Interviewer: Which surface does this minibinder cover on its target, an RNA polymerase sigma factor from Verrucomicrobiota?

The target sequence is MPSIPEDDPTGVSDEALMECLQQGQDYALAALMERWEVSMKVLLLRLGVPLSDIEDIAQEAFLRLYRSREKYRVGAPFKPWLLTIAGNLARNRLRWRLRRREESIQALDSDLVGGFDLEDQSAPNAPAEIEKKRRGAVVQSAINALPRRLREALVYVEIEDLTYRQAAQVAGCSEKAIETRLYRAKQSLRSTLRSLWVD

The starting binder is PLSRREKRKFKFYWRLFKAIYEDNMRKAKKKGEEESEEDVIEKVTKIIRFFLSKFHIDPRVVSIIIKELRKRIKEFIDDD

Predicted complex (target, then binder):
Amino acid sequence: MPSIPEDDPTGVSDEALMECLQQGQDYALAALMERWEVSMKVLLLRLGVPLSDIEDIAQEAFLRLYRSREKYRVGAPFKPWLLTIAGNLARNRLRWRLRRREESIQALDSDLVGGFDLEDQSAPNAPAEIEKKRRGAVVQSAINALPRRLREALVYVEIEDLTYRQAAQVAGCSEKAIETRLYRAKQSLRSTLRSLWVD
Amino acid sequence: PLSRREKRKFKFYWRLFKAIYEDNMRKAKKKGEEESEEDVIEKVTKIIRFFLSKFHIDPRVVSIIIKELRKRIKEFIDDD
């Protein structure tokens, strides 16, 4: 039974921290949050969660991690388990936003045609860094254009390095579905990036 | 008064405080141990203060959040 110093958990695996949390060592949650908060926010962005929702969704993910800690199978890989929680929350938020958009269109169709205020939020950097940020934004835009299920497969397998089995578990589908979705996602990305990149 | 960002943080830490409090009270009952509500509140307060410190929240804001969390949990207990 692992016992972890609350002030220095750096040498302890995520799986050991989860065991500690299950045993009532609640400071282990803080260690997991510190390790995963940034990665979680990046994941949520790649899954298509709007920036304005990222903080709230990431916080909810850790609260659900705590509330669901008894369901974590001892020794199981932590990352796929966390991504299941985060993925469910992302899907729920995206579903909620789709319904709100449909209701808004029905009630106030003309209000959605207005322009957007665009603020320059990036500081000037070296030319190579500016181009790297531009390419990153183009890639993320292409990912956001994918249908949700294709996007999830791409993000889980190619970005998060989950196995097909793990990605299937996280996405709630078969391994064959992951394979098919990933193939389609890659084809769609190649087409989209070719169009955007040439510009 | 708390900003919109600080109010969002308060909501999260209230939900966390409550969850940890309820879990600790449940575990004490299971073991047949007689921990007072105040003892559990102090234990959870230390845990939440540790969280707030680790995530670099302004010490003045920490004081406000902790005071409000402790007030709310006592109200929750009295309503329960």

Designer: A mostly helical patch, where the target's Leu29, Ala30, Met33 and Leu63 form a hydrophobic centre bordered by tyrosines and charged residues. The binder lays two helices across it. All structures and binding effects here are model predictions, so experiments might disagree.

Interviewer: With the starting binder as our template, if K27Q+F55Y were made, would binding suffer?

Designer: Yes, predicted binding would suffer. Gln27 removes a positive charge near the target's Arg69. Tyr55 hydrogen-bonds to target Glu37 but gives up packing against Met33 and Glu34, and binder Lys54 loses its salt bridge to Glu34. Those losses may outweigh the gains.

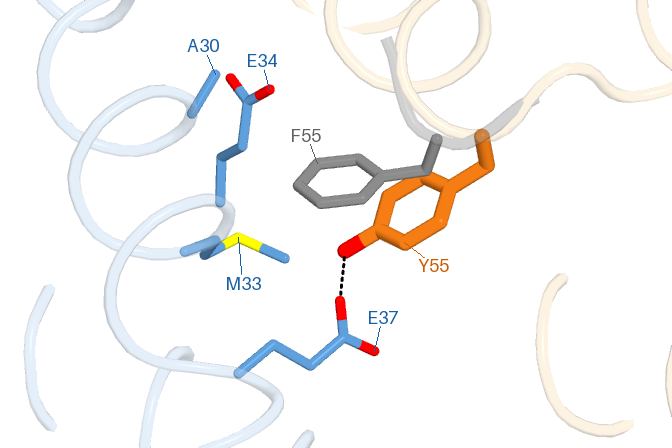
F55Y beside target Met33, Glu34 and Glu37, with the old side chain gray, the new one orange and target residues blue. The close-ups each come from a single predicted structure, whose polar contacts are dashed; some don't hold up in repeat predictions, and the text doesn't count them.

Interviewer: Verdict on R15F+L16V?

Designer: Highly detrimental in the prediction, with no reliable binding arrangement. In the template, Arg15 pairs with target Glu60, and Leu16 rests against target Leu29 and Leu63. Losing the charge, shortening the leucine, or both could be responsible.

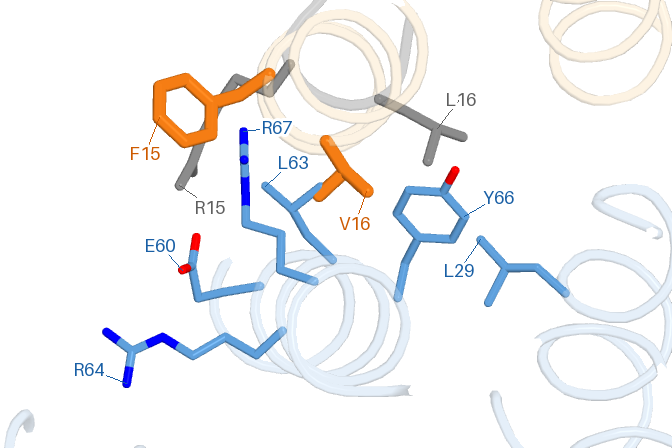
R15F+L16V overlaid on the template's pose, near target Leu29, Glu60 and Leu63.

Interviewer: Where does the F12I+F55M candidate land relative to the template?

Designer: Far below it, and the model cannot place it with confidence. Both original phenylalanines touch target Met33, so their broad rings may provide a fit that aliphatic side chains miss.

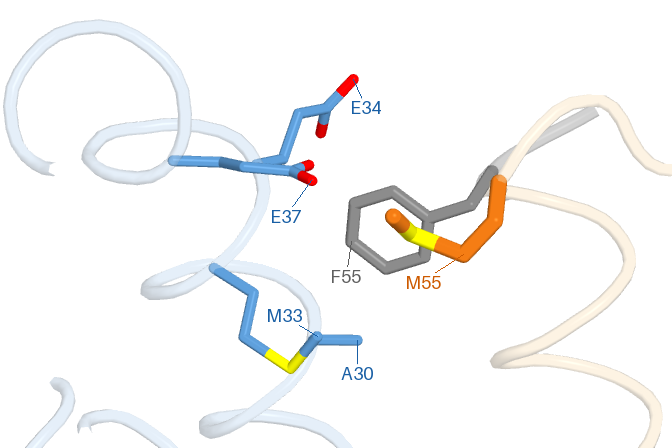
F55M overlaid on the template's pose, near target Met33 and Glu34.

Interviewer: If the template acquired F12L+F51Y, which direction would binding move?

Designer: Sharply downward, the model predicts, leaving the pose uncertain. Leucine removes the ring at binder position 12, while tyrosine could push a hydroxyl toward the target's nonpolar Leu29, Ala30 and Met33. Either might be costly.

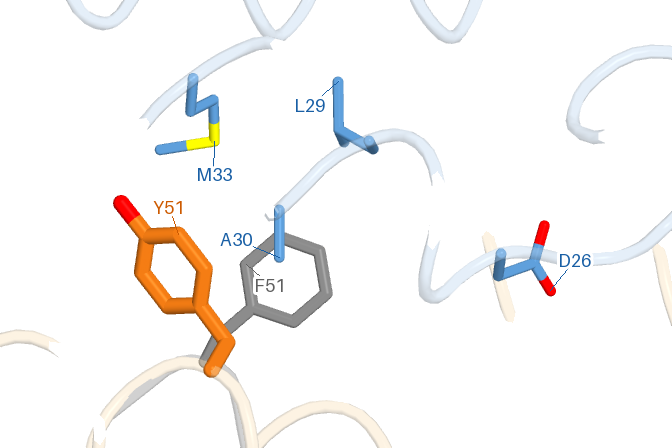
F51Y overlaid on the template's pose, near target Leu29, Ala30 and Met33.

Interviewer: Does I20L+I47Y weaken binding?

Designer: Yes, it is predicted to. Leu20 still meets target Tyr66, and Tyr47 adds a hydrogen bond to the backbone of target Asp26. However, binder Phe55 loses contact with target Glu34. Perhaps the bulkier tyrosine disturbs the fit, but the contacts give no clear explanation.

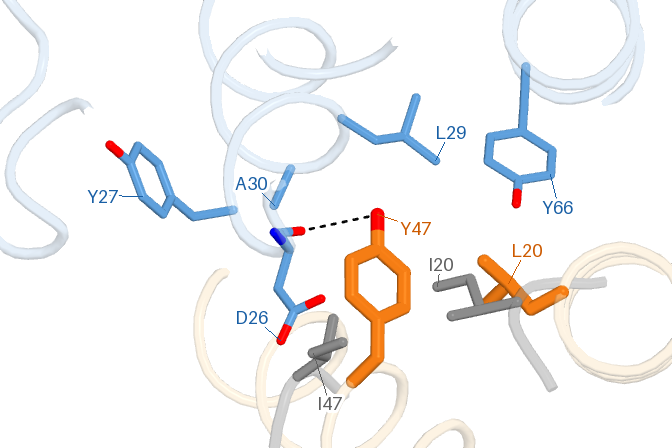
I20L+I47Y near target Asp26, Tyr27 and Tyr66.

Interviewer: How does R8N+F50V alter the interaction?

Designer: The modelled interaction is diminished. Binder position 8 only grazes target Gln59 either way. Phe50 lies against the target's Glu6, Tyr27 and Ala30, whereas the smaller valine makes no lasting contact, so it is the likelier cause.

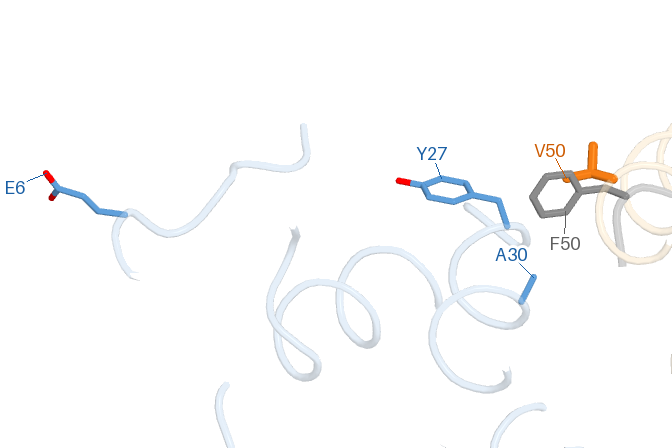
F50V near target Glu6, Tyr27 and Ala30.

Interviewer: If N24H were made, would binding suffer?

Designer: No, predicted binding would improve. Asn24 hardly reaches target Asp26, while histidine hydrogen-bonds to it, probably helped by its slightly longer reach. This candidate becomes the template.

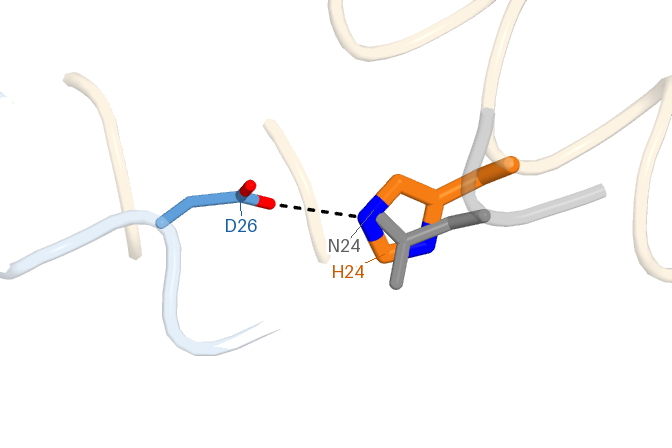
N24H beside target Asp26.

Interviewer: Verdict on F12S+F50A?

Designer: Strongly detrimental by prediction, with no dependable pose. The template's Phe12 covers target Met33, Gln59 and Leu63, and its Phe50 meets target Tyr27. Such small replacements presumably leave those surfaces bare.

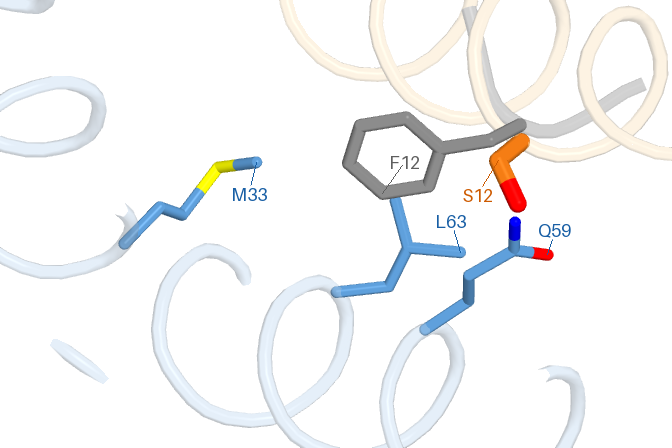
F12S overlaid on the template's pose, near target Met33, Gln59 and Leu63.

Interviewer: Where does D23S+F50Y land relative to the template?

Designer: Above it in predicted binding. At binder position 23, a salt bridge to target Arg69 gives way to a hydrogen bond, plus contact with Tyr66. Tyr50 keeps a ring against target Tyr27, also touches Glu6 and Ala30, and hydrogen-bonds to the Glu6 backbone. Either substitution could supply the gain, and both are carried forward.

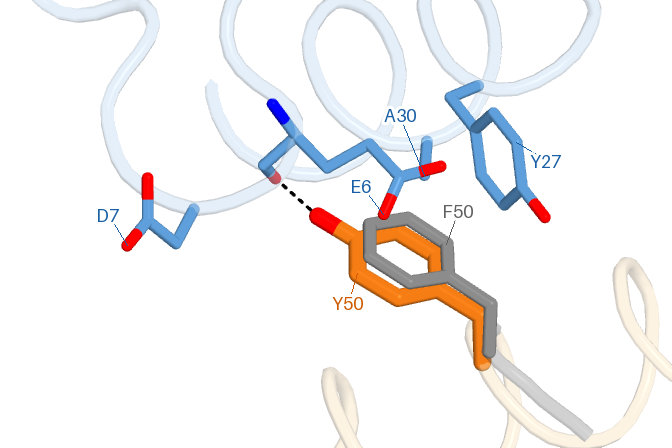
F50Y near target Glu6, Tyr27 and Ala30.

Interviewer: Suppose the template acquires F12I+R26Y. Which way does binding move?

Designer: Steeply downward, the model suggests. Ile12 keeps only target Gln59, losing Met33 and Leu63. Tyr26 removes a positive charge near target Arg69 but finds no stable partner. The binder shifts, and its Leu16, Phe51 and Lys54 each lose contacts, suggesting that Phe12 helps seat both helices.

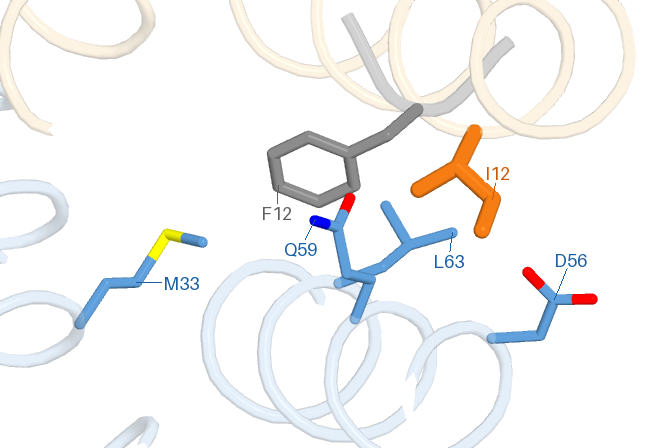
F12I near target Met33, Gln59 and Leu63.

Interviewer: Does A19L+I20M weaken binding?

Designer: No, it strengthens predicted binding. Both positions stay against target Tyr66, Met20 also reaches target Asp26, and binder Arg26 no longer sits near the like charge of target Arg69. The longer hydrophobic side chains may cover the tyrosine more fully. Both join the template.

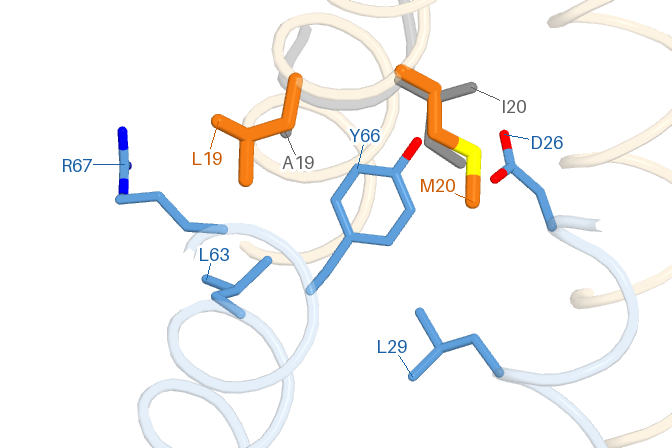
A19L+I20M near target Asp26, Leu63 and Tyr66.

Interviewer: How does the R8L substitution alter the interaction?

Designer: It leaves the computed interaction about the same. In this template, Arg8 touches target Glu55 and forms a salt bridge with Asp56. Leucine keeps only the Glu55 contact, so the bridge may contribute little. The template retains Arg8.

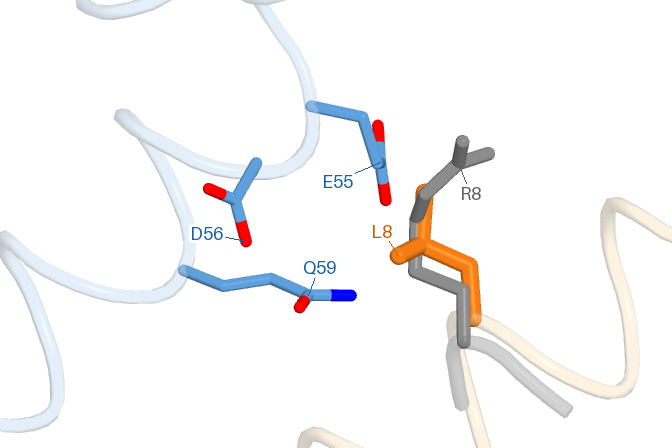
R8L near target Glu55, Asp56 and Gln59.

Interviewer: If F12L+Y50F were made, would binding suffer?

Designer: Yes, predicted binding would suffer greatly. Leu12 holds target Gln59 and Leu63 but loses Met33. Phe50 loses target Glu6, and binder Lys54 leaves target Ala30. Thinner coverage of both centre and edge may explain the drop.

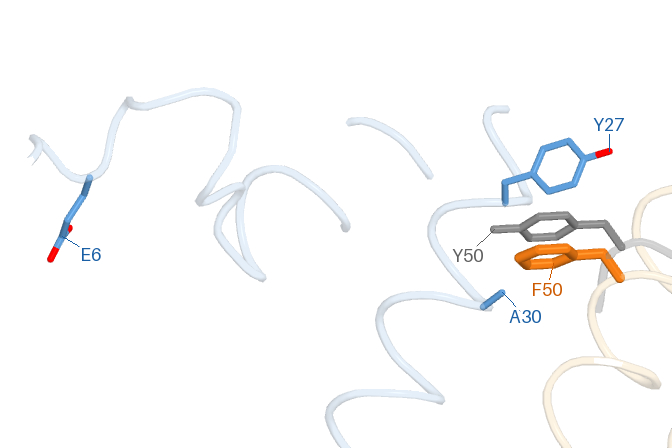
Y50F near target Glu6, Tyr27 and Ala30.

Interviewer: Verdict on I47A?

Designer: Detrimental, as modelled. Ile47 sits against target Asp26 and Tyr27, while alanine merely brushes Asp26. Binder Lys27 gains a hydrogen bond to the backbone of target Gln22, apparently too little to replace that packing.

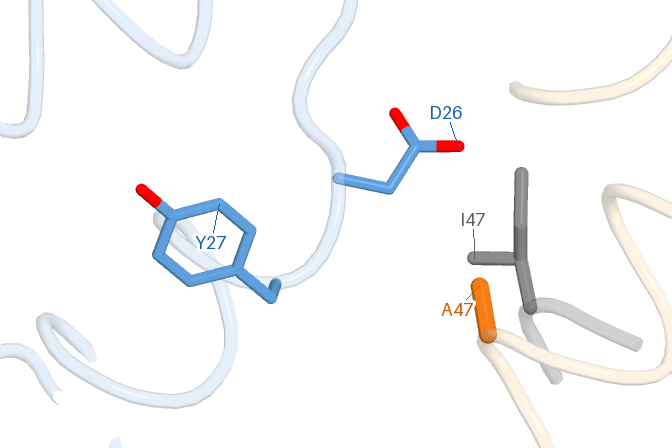
I47A near target Asp26 and Tyr27.

Interviewer: Where does the S23A+K46R candidate land?

Designer: On par with the template in the prediction, so neither substitution is kept. Ala23 loses the hydrogen bond to target Arg69 but touches Tyr66, and binder Leu19 gains contact with target Leu63, which may compensate. Binder position 46 only skims target Tyr27 with either side chain.

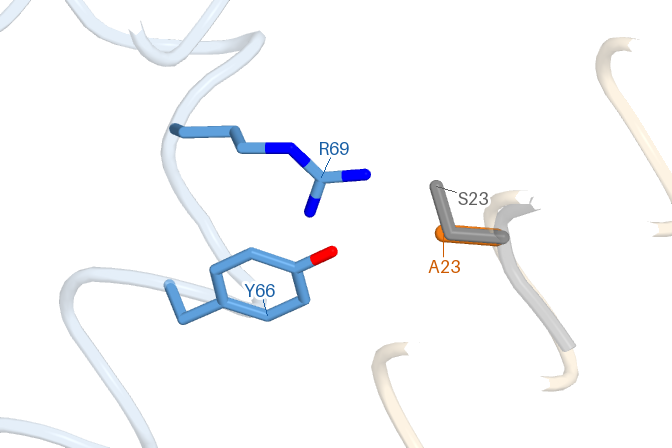
S23A near target Tyr66 and Arg69.

Interviewer: If the template acquired I47M+K54R, where would binding move?

Designer: Probably nowhere; the prediction stays flat. Met47 still covers target Asp26 and Tyr27, and Arg54 preserves the salt bridge to target Glu34. Similar chemistry seems to serve equally well, and the template is unchanged.

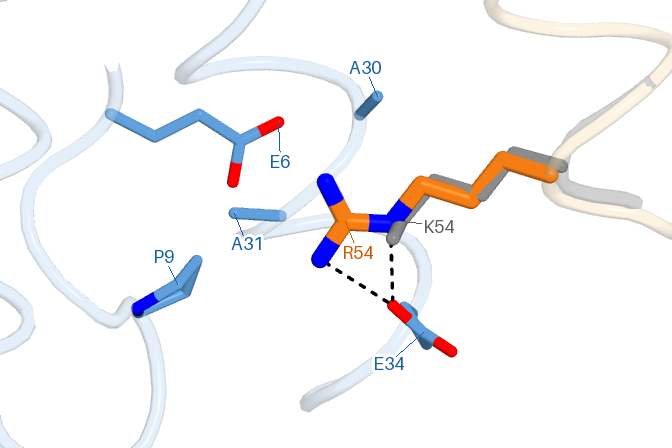
K54R near target Ala30, Ala31 and Glu34.

Interviewer: Does R15K+M20K weaken binding?

Designer: Yes, severely in the model, which finds no convincing pose. Lys15 keeps the charge but may not reproduce arginine's fit against target Glu60 and Leu63. Lys20 brings a charge to where methionine lies against target Asp26 and Tyr66. Their effects cannot be separated.

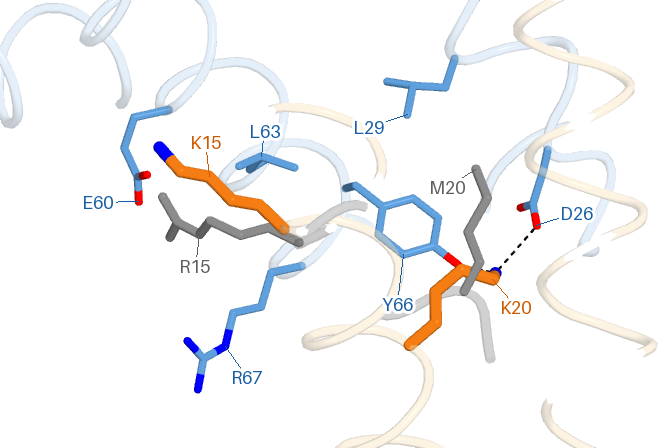
R15K+M20K overlaid on the template's pose, near target Asp26, Glu60, Leu63 and Tyr66.

Interviewer: Which design comes out best overall?

Designer: The one carrying A19L+I20M+D23S+N24H+F50Y. It has a confidently modelled interface and is predicted to bind far better than the starting binder.

Its sequence is PLSRREKRKFKFYWRLFKLMYESHMRKAKKKGEEESEEDVIEKVTKIIRYFLSKFHIDPRVVSIIIKELRKRIKEFIDDD

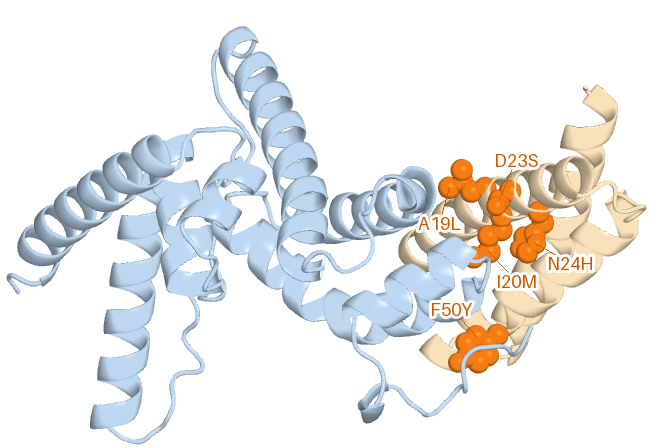
The whole final complex, with the target pale blue, the binder pale orange and the side chains that differ from the start as orange spheres.

Interviewer: So what does this target want from a binder?

Designer: The predictions favor a hydrophobic core of binder Phe12, Leu16, Phe51 and Phe55 over the target's Leu29, Ala30, Met33 and Leu63. Around it, they favor long nonpolar side chains at binder positions 19 and 20 against target Tyr66, with isoleucine or methionine at 47 and tyrosine at 50 against target Tyr27. The preferred polar partners are Arg15 for target Glu60, His24 for target Asp26, and a positive charge at 54 for target Glu34. Binder position 23 accepts serine or alanine, and positions 8 and 46 appear tolerant.

Above all, they argue against replacing Phe12: every candidate that does so fares far worse, although each carries a second substitution. They also discourage shrinking binder positions 47 and 50 and, less certainly, replacing Arg15 or adding polarity at 20, 51 or 55. A new hydrogen bond seems most useful when the surrounding packing survives.